The target was the sensory rhodopsin transducer from Cytophagales.

Target sequence: MMHGKTIWSFSAGRIPLNSHGPEPMFTSHDKISILNMTNRDADIAISIFYEDDREMDVKSIVVKSERLRKIRFNDLINPLPIPLDTPFSFVLVSSVPVIVQFSRVITAQRELAGIVVTPYYHPHE

Starting minibinder sequence: PDSGYSDEELEIIVQLQLDEVLEEVAEIKAAIPSPDLRVRITVILAGRQFVFEVGIMDPNLFEDIRREFRKILEAVQQ

Folding the sequences together gives this model.
């Protein structure tokens, strides 16, 4: 059985507003890690949805065959950047099965940093 | 509970989670090597939540993280 799924979603995106420490290496962020274990390139569309009436945004990326690609949502500025401290959800559709992991790093406090990792997959009914 | 992942997929996912956490912790340690800084790590997998903390200057920092992830994998594979 091939590992991975072609459709992934996550409903709790929100790029952290505040960071403490030297930029850019130590900034709070939301990120996805995409593992393509197949022998074909993964053509990926990420649709971003917001709470308000603003237009849905679609990001396009490629993850080469047999590669891991990590992408911060903070760095996805085309066609439009994702605003800080703004709830969003995403749906990721891939041309081949991939494994997707969401992570969040929070660096807003001097004494406590936070890292959240979650692979979030919604199985079909 | 049924997570929709095979045992083999869980092994792959936990390894990806571990690698991400190790990388981020290493970057935090390099940026702010403070004896008072702690990192709270939350792992969500297979409908469960696992939380642990490490001090950024702990002498066994990375091995302690690896040990926590071994526990998590055992827990989700039952």
């Amino acid at each position: 059985m091939m590992h991975g799924k072609t459709i992934w979603s996550f409903s709790a995106g929100r790029i952290p507003l505040n960071s403490h420490g030297p930029e850019p290496m130590f900034t709070s962020h939301d990120k996805i890690s995409i593992l393509n274990m197949t022998n074909r390139d993964a053509d990926i569309a990420i649709s971003i949805f917001y709470e308000d009436d603003r237009e849905m945004d679609v990001k396009s990326i490629v993850v080469k065959s047999e590669r891991l690609r990590k992408i911060r949502f903070n760095d996805l500025i085309n066609p439009l950047p994702i605003p800080l401290d703004t709830p969003f959800s995403f749906v990721l559709v891939s041309s081949v099965p991939v494994i997707v992991q969401f992570s969040r790093v929070i660096t807003a406090q001097r004494e406590l940093a936070g890292i959240v990792v979650t692979p979030y997959y919604h199985p079909h009914e | 509970p049924d997570s929709g992942y095979s045992d083999e997929e869980l092994e792959i996912i936990v390894q990806l989670q571990l690698d991400e956490v190790l990388e981020e912790v290493a970057e935090i340690k390099a940026a702010i090597p403070s004896p008072d800084l702690r990192v709270r790590i939350t792992v969500i997998l297979a409908g469960r939540q696992f939380v642990f903390e490490v001090g950024i200057m702990d002498p066994n920092l990375f091995e302690d993280i690896r040990r926590e992830f071994r526990k998590i994998l055992e827990a989700v594979q039952q």

All structures and binding effects here were computed rather than measured, and may be mistaken.

The first mutant, E9K/L16M, was predicted to bind far less tightly than its parent, the starting design, and could not be placed on the target with confidence. Binder L16 had rested against target L35 and I99, while E9, on the same helix, had only brushed the target's N-terminus. Flexible methionine may have suited that hydrophobic patch less well, but the charge reversal at position 9 could equally have been responsible.

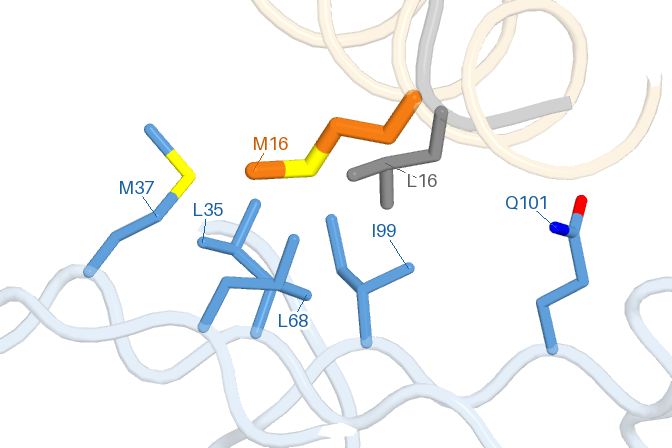
L16M laid onto the parent's pose near target L35, M37, L68, I99 and Q101, with the old side chain gray, the new one orange and target residues blue. The close-ups each come from a single predicted structure, whose polar contacts are dashed; a bond that most other predictions lack is treated as absent in the text.

The sequence containing Q17L/R38Q bound about as tightly in the prediction, so the parent was kept. Binder L17 retained the backbone hydrogen bond to target Q101 and extended its packing to T118 and P119, although neighbouring helix residues lost contact with target I99 and V117. Binder Q38 still paired with target E111 and A113 through the backbone, which probably made the arginine dispensable.

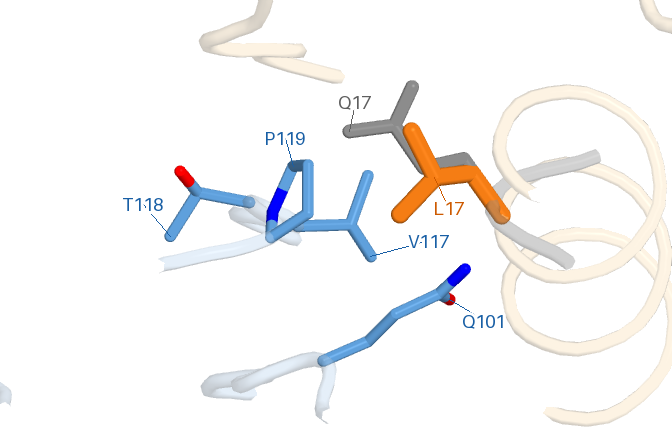
Q17L beside target Q101, V117, T118 and P119.

With Y5S/E9A, the binder was expected to hold the target less firmly, and no reliable pose emerged. Binder Y5 had lain against target Y121, an aromatic contact that a small serine could hardly reproduce. Position 9 had also changed again, however, so the loss could not be assigned to the tyrosine alone.

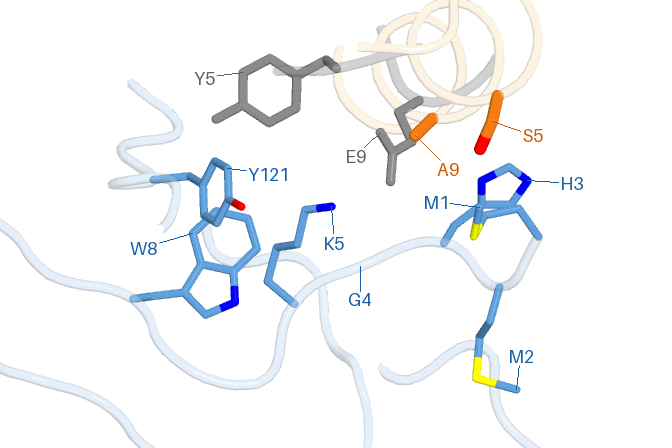
Y5S/E9A laid onto the parent's pose, with the target's N-terminal residues, W8 and Y121.

When E24A/A31V was present, the binder's modelled hold stayed about the same. Alanine at binder position 24 gave up a hydrogen bond to target H29, a salt bridge to K31 and packing against V105, keeping only I115. Meanwhile binder V31 reached target M25, and binder E9 paired with target K5. Either the glutamate's interactions were worth little, or the gains offset them.

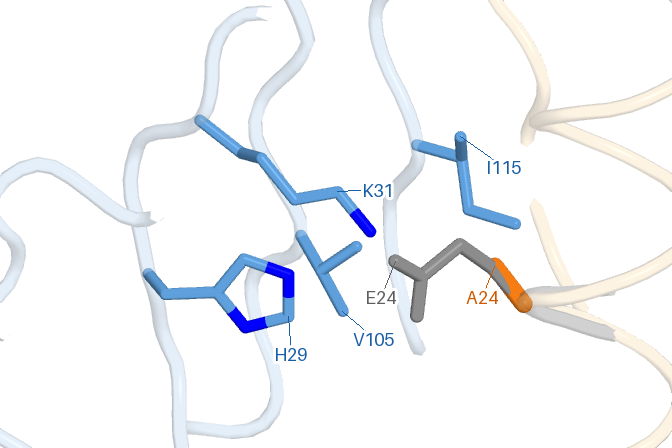
E24A among target H29, K31, V105 and I115.

Carrying E27D/V43L, the binder was predicted to attach with roughly equal firmness. Neither acid at binder position 27 made a steady contact. On the binder's first strand, L43 only grazed target V117, where valine had packed, and binder E20 and V21 also lost touch with it. Some loosening there appeared tolerable.

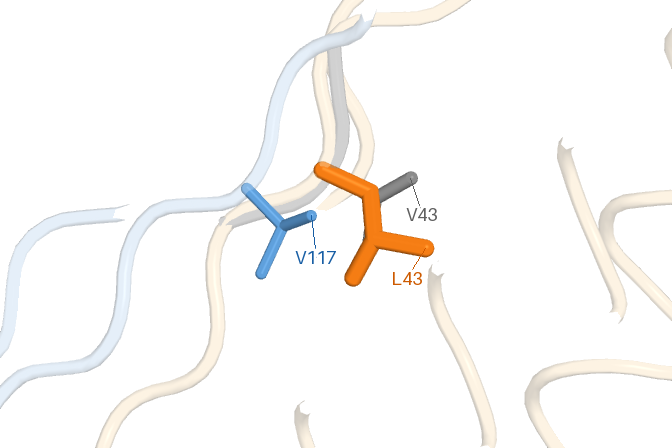
V43L next to target V117.

The Q17N/A31L mutant was expected to bind far less tightly than the parent, and its placement was uncertain. Binder Q17 had fitted against target Q101 and V117, and asparagine, one carbon shorter, may have fallen short. Yet the similarly sized leucine had been tolerated there, so added polarity near the backbone or crowding by binder L31 was also plausible.

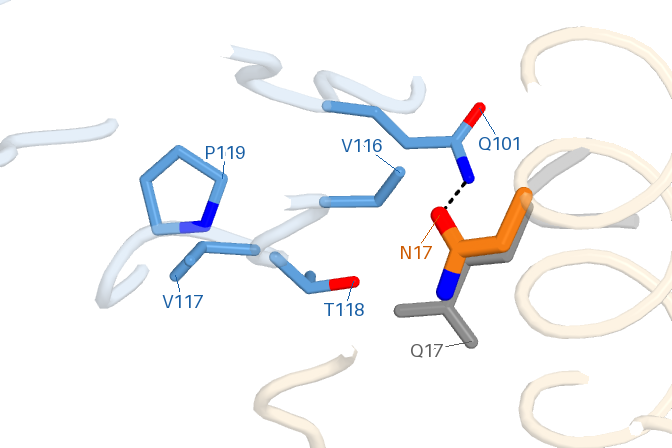
Q17N with target Q101 and V116 through P119.

The sequence containing I13L/L37M bound with essentially unchanged predicted tightness. Binder L13 met target P119 just as isoleucine had. Binder M37 only skimmed target Q109 through A113, whereas leucine had packed against E111 and L112, suggesting some latitude at this loop position.

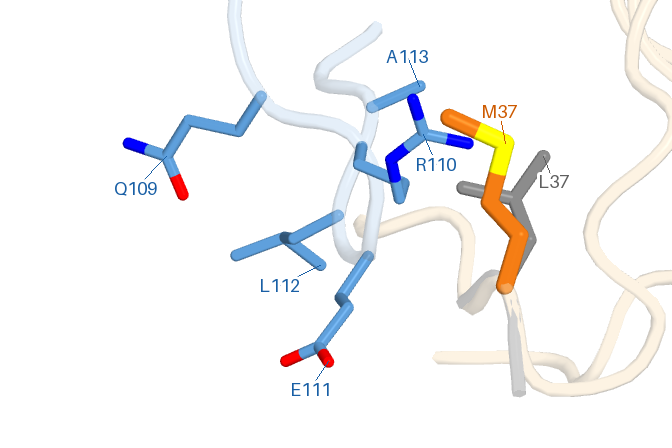
L37M alongside target Q109 through A113.

With E8D/I44A, the binder held the target about as firmly in the model. Either acid at binder position 8 made only glancing contact with target H3. Binder A44 preserved the backbone hydrogen bond with target V117 and the contact with T118, so the main chain seemed to matter more there than side-chain bulk.

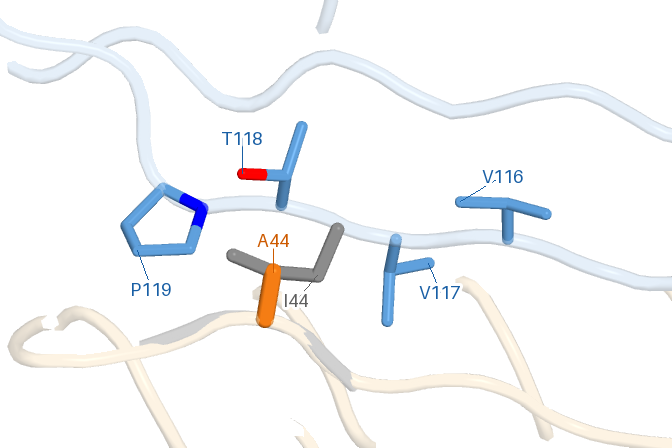
I44A opposite target V116 through P119.

Once E24K/T42D was introduced, the predicted hold loosened sharply, leaving no trustworthy pose. Binder E24 had formed a salt bridge with target K31, which a lysine would tend to repel. Binder T42 had paired with the backbone of target I115 and V117 while touching V116, a nonpolar setting in which aspartate would be costly to strip of water. Either mutation might have sufficed.

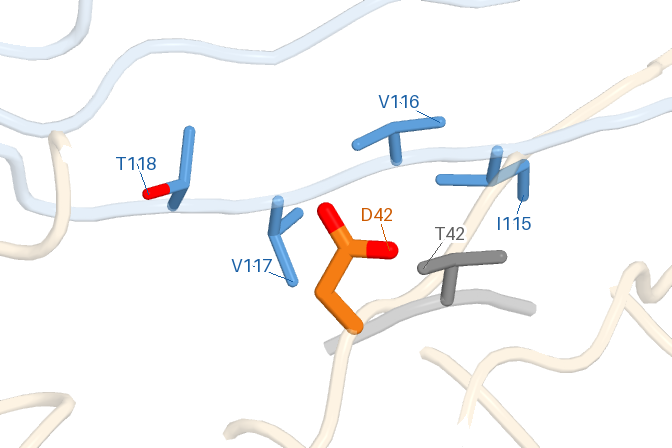
T42D laid onto the parent's pose beside target I115 through T118.

Carrying G4R/V39R, the binder was expected to attach far less firmly, and again could not be positioned confidently. Binder G4 had made no steady contact, whereas V39 had nestled against target A113 and I115. A long, charged arginine in that small hydrophobic space was the likelier cause, though it was not tested alone.

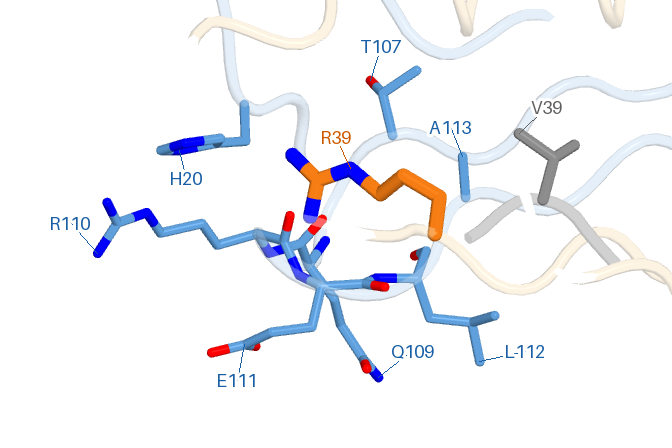
V39R laid onto the parent's pose near target H20, T107 and Q109 through A113.

The E24Q/E27I mutant was predicted to bind more tightly, and it replaced the starting design as the parent. Binder Q24 kept the packing against target V105 and I115 while losing the polar links to H29 and K31. Binder I27 gained a hydrophobic contact with target M25, which neither glutamate nor aspartate had made. A salt bridge between binder E9 and target K5 also appeared, as it had with E24A/A31V without net benefit. Reaching M25 while still covering V105 may therefore have made the difference.

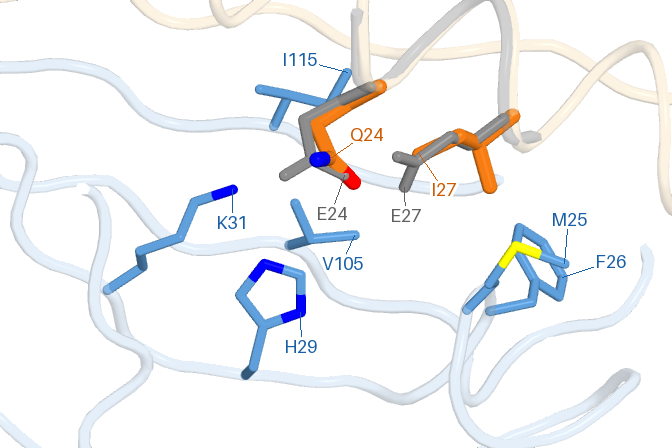
E24Q/E27I with target M25, F26, H29, K31, V105 and I115.

Built on this new parent, the sequence containing Q17R/L45F bound more loosely in the prediction. Binder R17 kept the backbone hydrogen bond to target Q101 but no longer packed against it, lying on V117 and P119. Binder F45 touched target P119 as leucine had, and a hydrogen bond from binder E8 to target H3 disappeared. Extra bulk and charge around P119 may have been unwelcome.

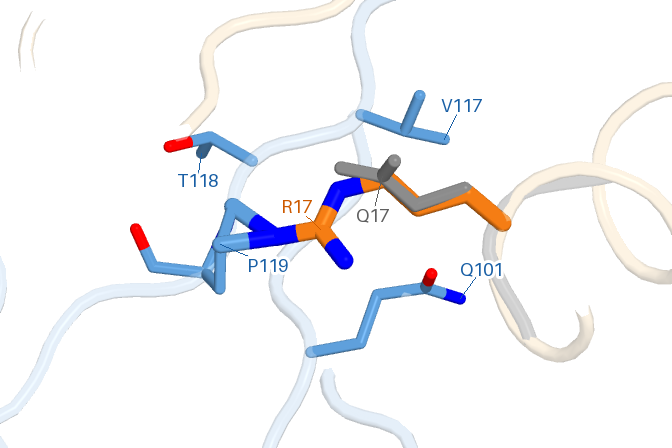
Q17R beside target Q101, V117, T118 and P119.

With D36Y/V43Y, the binder was computed to hold the target less firmly. Binder Y36 replaced a like-charge encounter with target E111 by packing, and binder Y43 still met target V117, so the local contacts did not explain the decline. The only contact lost was the distant salt bridge between binder E9 and target K5.

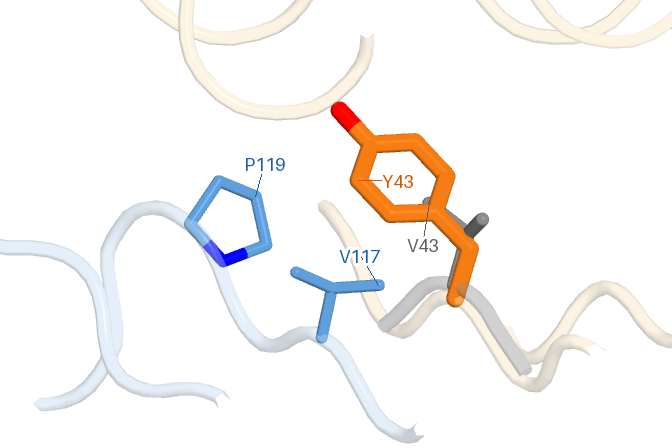
V43Y near target V117 and P119.

When E9L/E23D was present, the modelled hold weakened greatly, and no dependable pose was found. In the parent, binder E9 had bonded to the backbone of target G4 and paired with K5, neither of which a leucine side chain could do. The shorter aspartate at binder position 23 may also have strained the salt bridge to target K70.

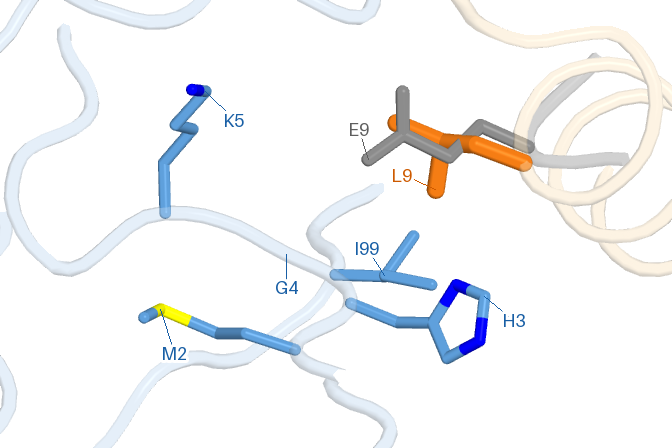
E9L with target M2 through K5 and I99.

Carrying E23N/A31G, the binder was expected to attach about as firmly as the parent. Binder N23 lost the salt bridge to target K70, and binder G31 only brushed target F26, where alanine had contacted P22 and F26. That salt bridge thus seemed expendable, which pointed tentatively to E9L in the preceding mutant.

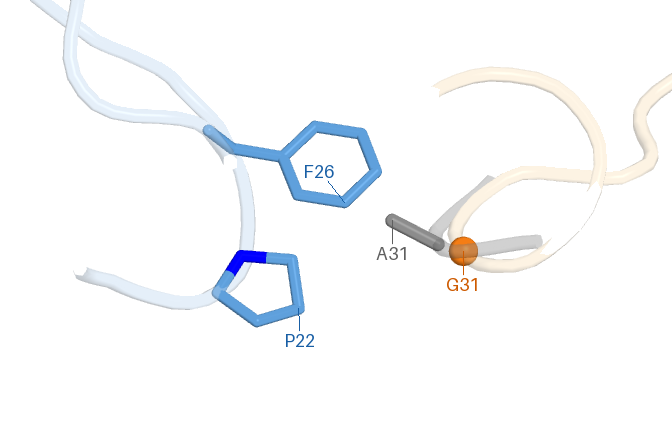
A31G facing target P22 and F26.

The I32E/I41Q mutant was predicted to bind far more tightly and became the parent, retaining E24Q/E27I. Binder E32 stayed against target F26 and added a salt bridge to R110, using both its nonpolar stem and its charged tip. Binder Q41 packed against target G114 and hydrogen-bonded to its backbone, where isoleucine had merely grazed I115. Because glycine has no side chain, its backbone is unusually accessible to an amide.

The modelled strand pairing also slid by one residue, so that binder T42 paired with target G114 and V116. Binder E20 and V21 now met target V116, and binder I13 met T118, while binder E9 lost its links to target G4 and K5. The gain could have come from either mutation or from this wider rearrangement.

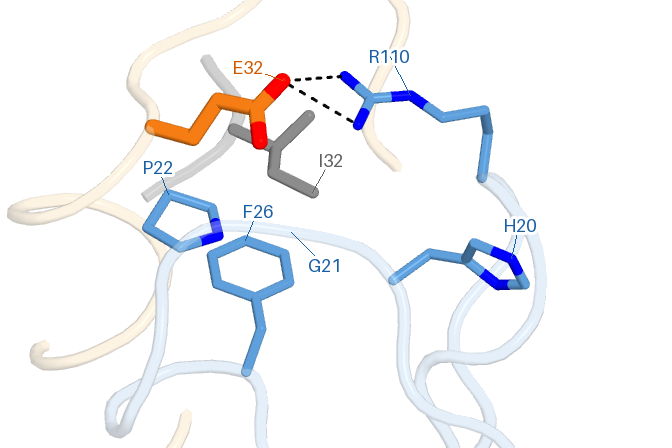
I32E among target H20, G21, P22, F26 and R110.

The sequence containing E20Q/D36R was computed to bind more loosely than this parent and was set aside. Binder Q20 traded salt bridges with target K31 and K70 for a hydrogen bond to S33. Binder R36 put a positive charge beside target R110, where aspartate had formed a salt bridge, and binder E32, L37 and R38 all lost their contacts with that arginine. Both mutations removed complementary charges, a likely reason for the decline.

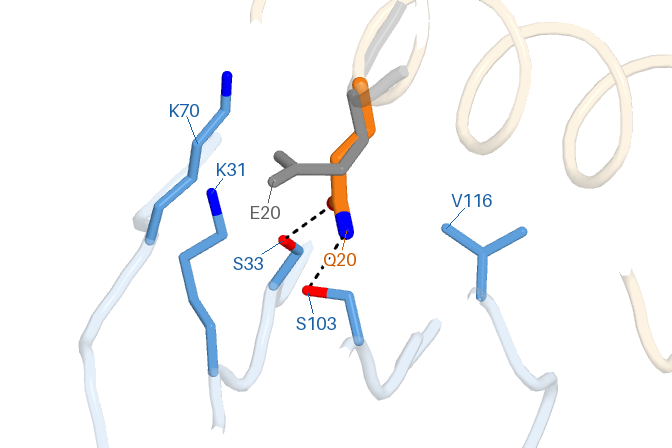
E20Q with target K31, S33, K70, S103 and V116.

The best design overall carried E24Q/E27I/I32E/I41Q and was predicted to bind far more tightly than the start, with a confidently modelled interface.

Final sequence: PDSGYSDEELEIIVQLQLDEVLEQVAIIKAAEPSPDLRVRQTVILAGRQFVFEVGIMDPNLFEDIRREFRKILEAVQQ

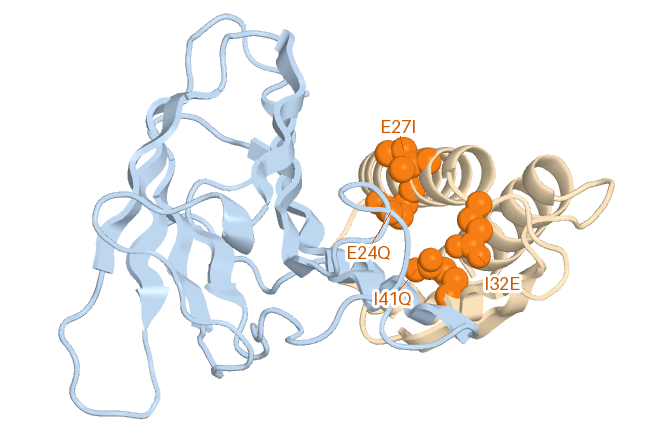
The whole final complex, with the target pale blue, the binder pale orange and side chains that differ from the start as orange spheres.

Taken together, the predictions favored a binder that paired its strand backbone, at positions 38, 40, 42 and 44, with target R110 through T118 and laid a helix across the adjoining sheet. They favored hydrophobic side chains at binder positions 12 and 16 near target I99, at 27 and 28 against M25 and F26, and at 39 and 43 along the strand. Uncharged glutamines suited binder positions 17, 24 and 41, the last reaching the backbone of target G114. Acids were favored at binder position 20, facing target K31 and K70, and at 32 and 36, facing R110.

Because mutations came in pairs, the warnings were less specific. The predictions disfavored mutants that put charge at binder positions 39 or 42, lysine at 24, asparagine or arginine at 17, or aromatic bulk at 43 or 45, as well as every mutant that replaced binder Y5, E9, E20 or D36.